Side-chain swaps in a minibinder against an ECF sigma factor

The target was the RNA polymerase sigma-24 subunit, ECF subfamily, from Catenulispora, or possibly one domain of it.

Target sequence: MKEAQEESFREFVEGSWSRLLRTAYLLTADHGAAEDLVQVALMRTYRHWDRIEAYESPEGYVRRAMVNANISAWRRRKHVVHVMAEPPERPAESGDHQDAYAVRDELWRAVCAMSPRMRTVFVLRYFEDLTEAETAAVMGCAVGTVKSQIARGLTKLRGELRAEGSLR

Starting binder sequence: NLPYEIAQPYFLLMILLAIYPSEESKKIRKKLRKKFKEKGDKPNEEDLKELIKAKKEVVKKIKEELKQ

In silico complex, binder last:
Amino acid sequence: MKEAQEESFREFVEGSWSRLLRTAYLLTADHGAAEDLVQVALMRTYRHWDRIEAYESPEGYVRRAMVNANISAWRRRKHVVHVMAEPPERPAESGDHQDAYAVRDELWRAVCAMSPRMRTVFVLRYFEDLTEAETAAVMGCAVGTVKSQIARGLTKLRGELRAEGSLR
Amino acid sequence: NLPYEIAQPYFLLMILLAIYPSEESKKIRKKLRKKFKEKGDKPNEEDLKELIKAKKEVVKKIKEELKQ
């Protein structure tokens, strides 16, 4: 019985890992921070797995955990996040790296410049395809707040497209 | 690394279609959402190429409309 629940958790993680990382990357704009975020969220999910599996949506729970952890990490930025880093073992010589294409996209830069709350609203709305009401539930705010943040974000992005005029 | 590479173009394209609201944009968004849902866990390099191409076309159309 406990073994069956631990097996179902492993199956959940295995089946959702790539999707969780995609969401976490969009929330954090950093591969290392994204992996840390998923790990933190999964630890919370594991701790409560019996209840979550029985009475909740596991994917919904992990999503909420990632959102909450990301906003909390923003407020405590820097030292707390870096304490979770592994010993550095990197090729210093890497001229090509995965982040080059992200840096060149002006729209992506504009999204990364948003506050963490606004960026989270956009990720939930335009990547996770949640409704405005579902987004508000995840964020713990009124639907009007979500609508207002979307309207302001789109207006800002529209202005940046007009002013710069170049998106690759 | 392919799963990460697909997430950003999809996300940005969905935002662009919201910036450029039209009946065509709604149709494109609906089609992309359905396709991505069907492939959810296993997008491939061709999906990435399609997303990049679609993003370029949408950006071009938006720039043309903003010049007015």

All structures here were predicted by computer, and all effects were scored at the modelled interface rather than measured.

Trial 1 applied Y10N/F11W/L12Y/R29L to the starting binder, the first parent sequence, and the predicted effect was strongly negative. Before the swaps, Phe11 in the binder's first helix had nestled among the target's Leu26, Trp108, Val111, Phe122, Val123, Tyr126 and Phe127. Beside it, Leu12 had touched target Leu107 and Trp108, and Tyr10 had hydrogen-bonded to target Asp129. The variant could not be placed reliably. Larger rings may have overfilled this hydrophobic site, but no single swap could be blamed.

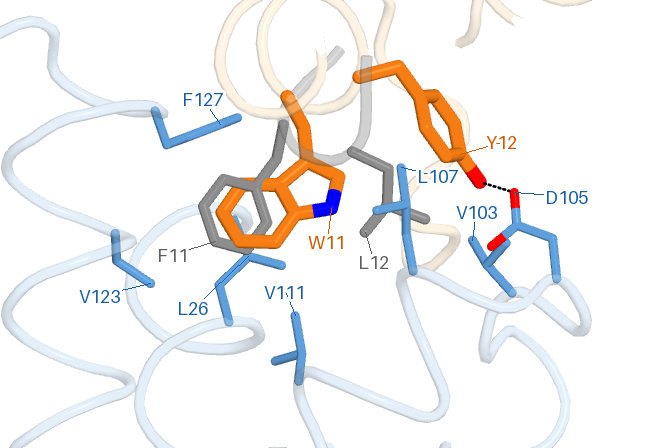
F11W/L12Y near target Leu26, Leu107, Val111 and Phe127, with old side chains gray, new ones orange and target residues blue. Only one of the repeated predictions is pictured each time, with dashes for its possible hydrogen bonds; some don't hold up in repeat predictions, and the text doesn't count them.

Trial 2, P3Q, was predicted to be tolerated, without improving on the parent sequence. Pro3, at the start of the binder's first helix, had rested against target Ser18 and Arg22, whereas glutamine only grazed Arg22. The proline's contacts therefore seemed to contribute little.

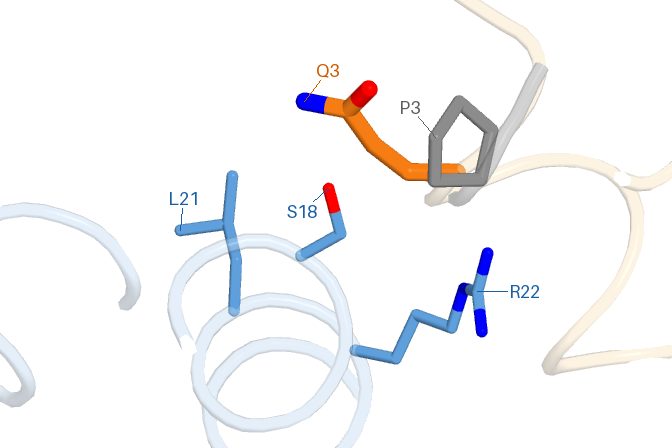
P3Q beside target Ser18, Leu21 and Arg22.

In trial 3, P43M was computed to be favorable, and the variant became the parent sequence. Pro43, in a binder loop, had only brushed target Arg22, and methionine made no lasting contact. Binder Arg29 also left target Tyr126, and the backbone of binder Gly40 lost a hydrogen bond to target Arg22. Removing a proline can let a loop settle differently, but the contacts did not explain the gain.

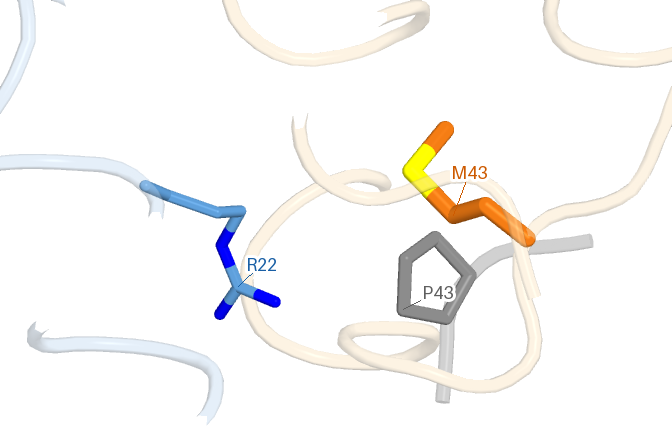
P43M shown with target Arg22.

Trial 4 introduced K56E, which was neutral by the score and was not kept. Lys56 in the binder's third helix had no stable partner on the target, and glutamate only just reached target Tyr101. Reversing a charge probably mattered little at a position so loosely engaged.

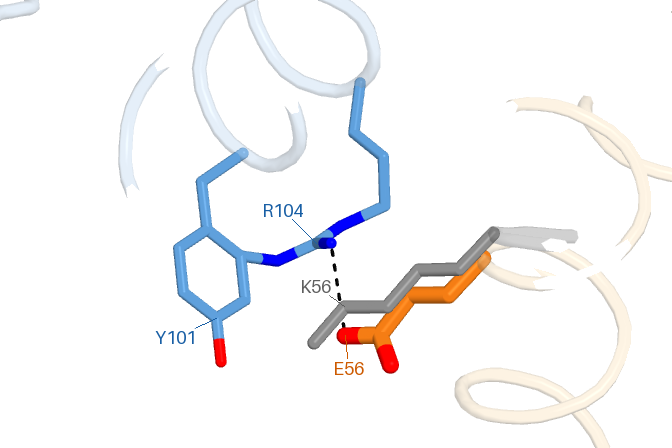
K56E near target Tyr101 and Arg104.

With Q8R/F11Q/L12Y/M14P, trial 5 gave a design that was far less likely to bind, by the model. All four positions lay in the binder's first helix, where Gln8 had touched target Trp108 and Met14 had touched target Tyr126. No dependable arrangement of the complex emerged. A polar glutamine is a poor substitute for a buried phenylalanine, and proline interrupts a helix's backbone hydrogen bonds, so either could have contributed. So could L12Y, shared with trial 1.

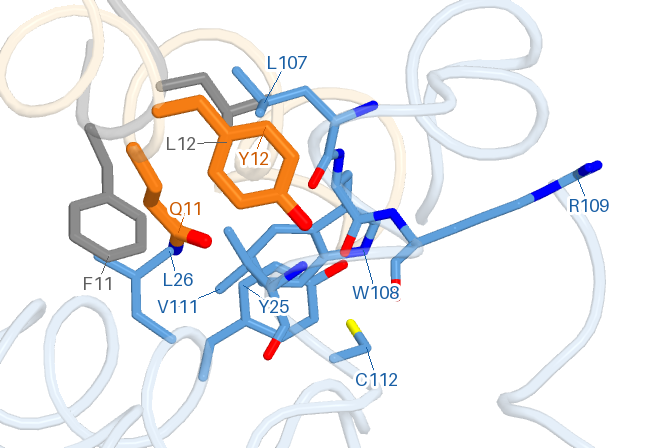
F11Q/L12Y, laid onto the parent sequence's pose, with target Leu26, Leu107, Trp108 and Val111.

Trial 6, A7S/I15L/F36T/D41T, was predicted to be highly damaging. In the binder's first helix, Ser7 still met target Arg22 and Phe127, and Leu15 still met target Phe122 and Tyr126. In the second helix, Thr36 lost the contact that phenylalanine had made with target Phe127. In the following loop, Thr41 gave up aspartate's salt bridge to target Arg22 and hydrogen bond to target Ser18. Those polar losses were a plausible cost, though none of the swaps was tested alone.

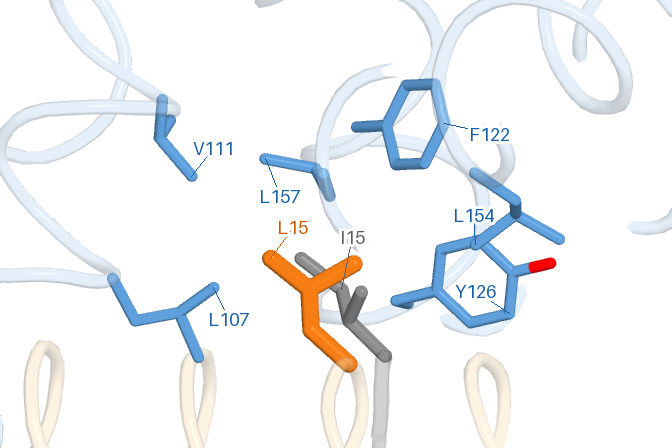
I15L among target Leu107, Phe122, Tyr126 and Leu154.

Trial 7 combined Y20F/F36V/K55G/K56E, which proved superior by the score, and all four swaps entered the parent sequence. In the loop after the binder's first helix, Tyr20 had scarcely reached target Arg158, but phenylalanine settled against both Arg158 and Leu167. A ring without a hydroxyl may have suited that partly nonpolar surface. Binder Glu56 now hydrogen-bonded to target His97 and touched target Ala100, while binder Leu16 gained target Val103.

The improvement came even though binder position 55 lost its salt bridge to target Asp105 and position 36 lost target Phe127, so the latter loss alone was unlikely to explain trial 6. K56E had been neutral by itself, which pointed to the other swaps or to their combination with it.

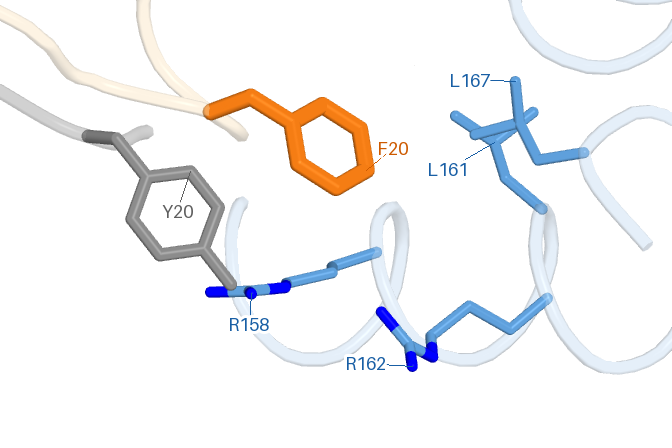
Y20F beside target Arg158, Leu161, Arg162 and Leu167.

The swap in trial 8 was P9T, whose predicted effect was positive, and it was carried forward. Pro9 in the binder's first helix had made only glancing contact with target Arg104. Threonine lay against that arginine and hydrogen-bonded to it, and binder Glu5, one turn away, gained a salt bridge to it as well. Binder Ile52 also picked up target His97. The benefit probably came from better pairing with the arginine, perhaps helped by restoring the backbone amide hydrogen that proline lacks.

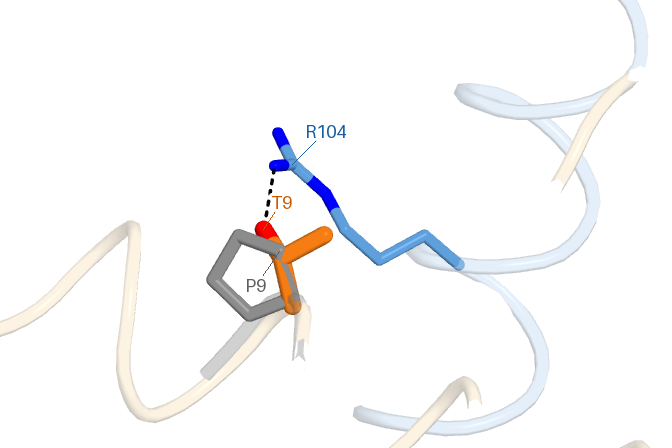
P9T next to target Arg104.

Trial 9, V59I, left the design about as likely to bind, by the model, and the parent sequence stood. Val59 in the binder's third helix had touched target Val103, and the larger isoleucine also reached target Asp99, Ala100 and Leu167. A wider set of contacts did not by itself make a better design.

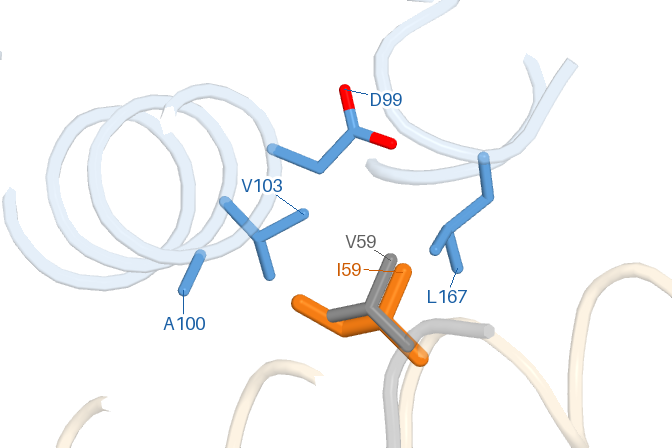
V59I with target Asp99, Ala100, Val103 and Leu167.

In trial 10, P3K/M14I/R33N/I62K was computed to be neutral and was set aside. Binder Ile14 preserved methionine's contact with target Tyr126, while binder Lys62 largely withdrew from target Leu167. In the binder's second helix, Asn33 replaced arginine's salt bridge to target Asp129 with a hydrogen bond. Binder Tyr10 lost its bond to that aspartate, but binder Lys37 formed a new salt bridge to it, suggesting that its polar partners could stand in for one another.

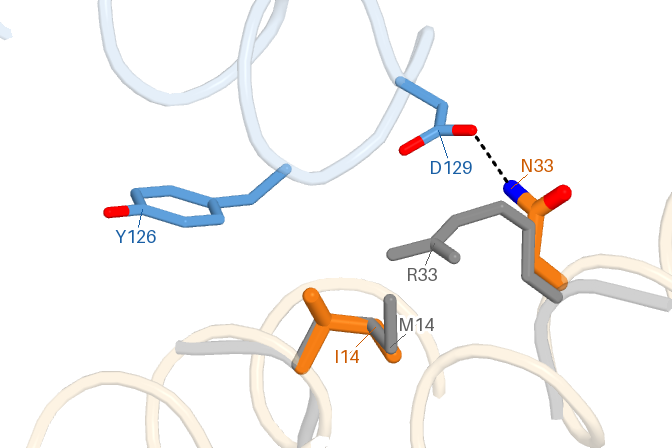
R33N/M14I near target Tyr126 and Asp129.

Trial 11 made the swaps N1Y/A7M/F20Y/E56D, and the result was inferior by the score. The contacts offered little explanation. Binder Tyr1 leaned on target His31, binder Met7 and Tyr20 kept their predecessors' partners, and binder Asp56 hydrogen-bonded to target His97. Methionine may have crowded the space that alanine had filled beside target Arg22 and Phe127, or the restored hydroxyl at binder position 20 may have carried a cost.

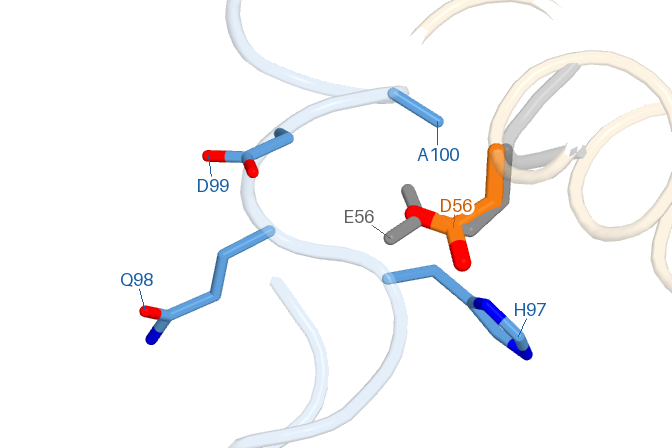
E56D alongside target His97, Gln98, Asp99 and Ala100.

R33Y, in trial 12, was predicted to be tolerated but was not adopted. The binder's new tyrosine still lay against target Asp129, without the salt bridge that arginine had made. Together with trial 10, this suggested that binder position 33 did not need a positive charge.

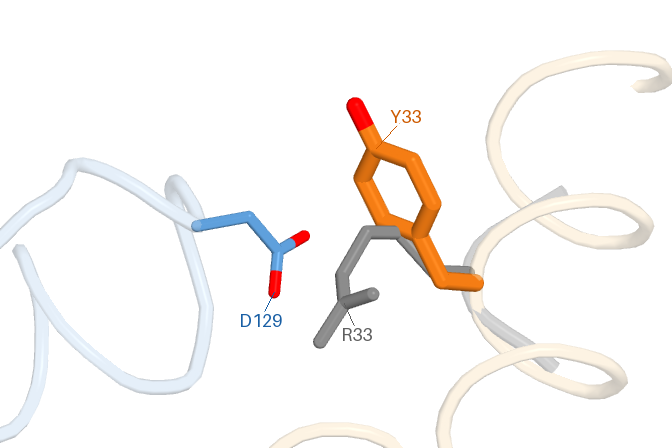
R33Y beside target Asp129.

Trial 13 tested E56N, with essentially no predicted effect, so the parent sequence kept glutamate. Asparagine maintained the contact with target His97 and added target Ala100. A neutral amide apparently served as well as a carboxylate at this point on the binder's third helix.

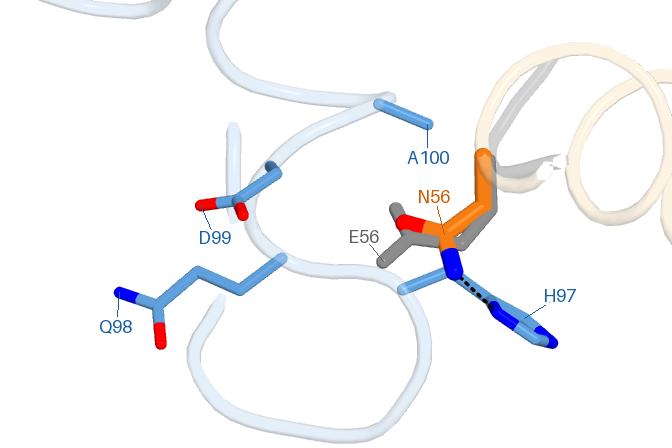
E56N with target His97, Gln98, Asp99 and Ala100.

Trial 14, I52K, came out level by the score and was not retained. Ile52 in the binder's third helix had rested on target His97 and Tyr101, whereas lysine found no consistent partner. Binder Glu5 lost its salt bridge to target Arg104, while binder Glu56 and Val59 both gained target Ala100. The gains may have offset the losses, or these contacts may all have been minor.

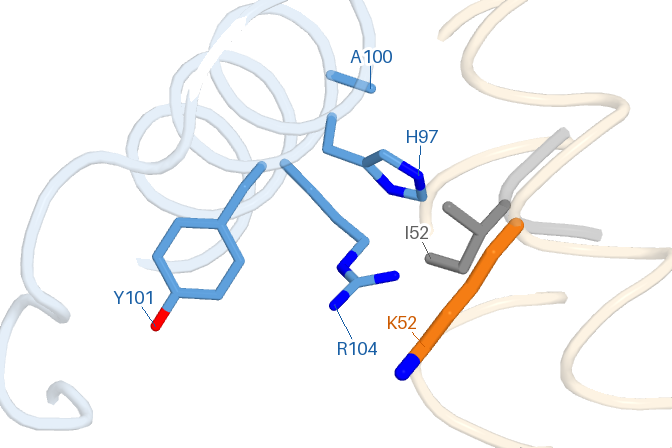
I52K near target His97, Ala100, Tyr101 and Arg104.

For trial 15, Y10L/M14K/F20D/L48Q was computed to be unfavorable. Binder Leu10 lost both tyrosine's contact with target Phe127 and its hydrogen bond to target Asp129, and binder Asp20 no longer engaged target Arg158 or Leu167. Binder Lys14 stayed on target Tyr126 and added a salt bridge to target Asp129, while binder position 48 remained marginal. The removal of two aromatic rings plausibly outweighed the new charge pair, although the swaps could not be separated.

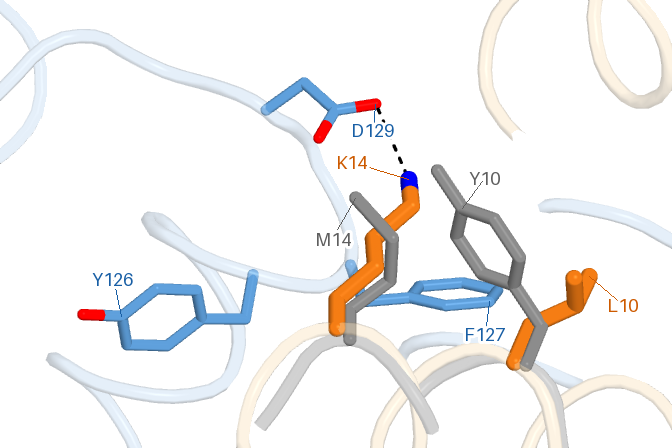
M14K/Y10L with target Tyr126, Phe127 and Asp129.

Trial 16 brought in T9D/I19W/E56Y/I62W, and the predicted effect was large and negative. Ile19, late in the binder's first helix, had touched target Leu157 and Arg158, and tryptophan extended to target Leu107, Leu154 and Leu161 too. However, binder Ala18 lost target Leu154, and binder Tyr56 left target His97. Binder Asp9 formed a salt bridge to target Arg104 as binder Glu5 lost its own. Three bulky aromatic residues may have disturbed the fit, though the contacts did not single out a cause.

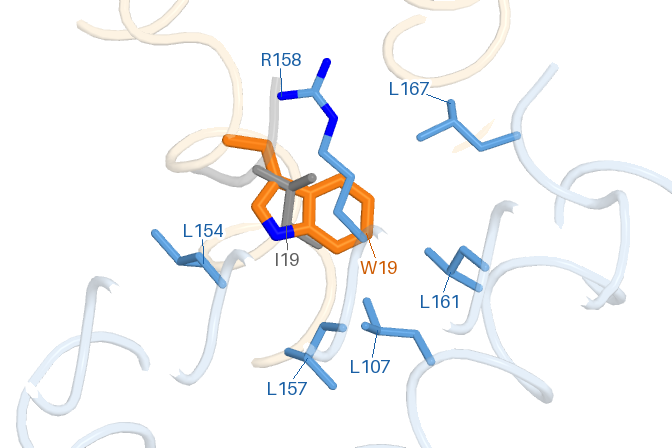
I19W among target Leu107, Leu154, Leu157, Arg158 and Leu161.

In trial 17, Q8A/L16W/I19M/R33K made the design less likely to bind, by the model. Binder Trp16 added target Leu161 and Leu167 to leucine's contacts, and binder Met19 gained a backbone hydrogen bond to target Arg158. Binder Ala8 and Lys33 kept the existing partners. Elsewhere, binder Phe11 slipped off target Trp108 and binder Tyr10 lost its bond to target Asp129. Extra bulk at one end of the first helix may have loosened its central contacts.

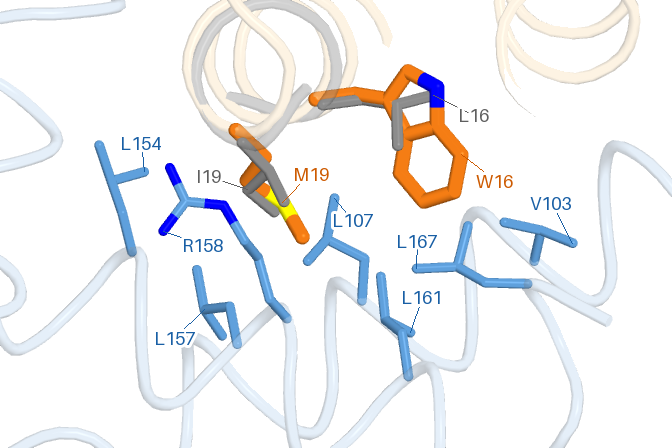
I19M/L16W with target Val103, Leu107, Arg158, Leu161 and Leu167.

The best design overall came from trial 8. It carried P9T/Y20F/F36V/P43M/K55G/K56E and was far superior to the starting binder by the score.

Final binder sequence: NLPYEIAQTYFLLMILLAIFPSEESKKIRKKLRKKVKEKGDKMNEEDLKELIKAGEEVVKKIKEELKQ

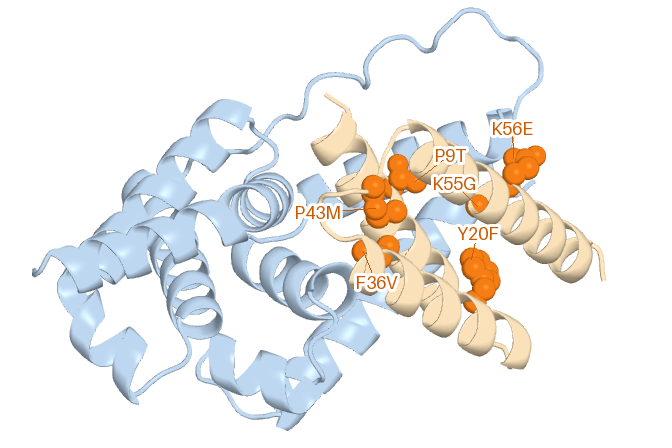
The whole final complex, with the target pale blue, the binder pale orange and side chains that differ from the start as orange spheres.

Against this target, the predictions favored a first helix with a closely fitted hydrophobic face. Binder Phe11 sat at its center, in the site lined by target Leu26, Trp108, Val111, Phe122 and Phe127, supported by binder Leu12, Ile15, Leu16 and Ile19 and a small Ala7. Around that core, they favored threonine at binder position 9 to hydrogen-bond with target Arg104, and methionine over proline at loop position 43, for reasons that remained unclear. Grouped swaps also supported binder Tyr10 against target Phe127 and Asp129, and binder Phe20 against target Arg158 and Leu167.

Binder positions 3, 14, 33, 52, 56, 59 and 62 each accepted an alternative with little predicted change, so neither extra contacts nor individual salt bridges were a reliable guide. The changes to avoid, all inferred from combined swaps, were replacing binder Phe11, enlarging positions 7, 12, 16 or 19, putting proline in the middle of the first helix, removing the rings at positions 10 and 20, and giving up the pairing of binder Asp41 with target Arg22.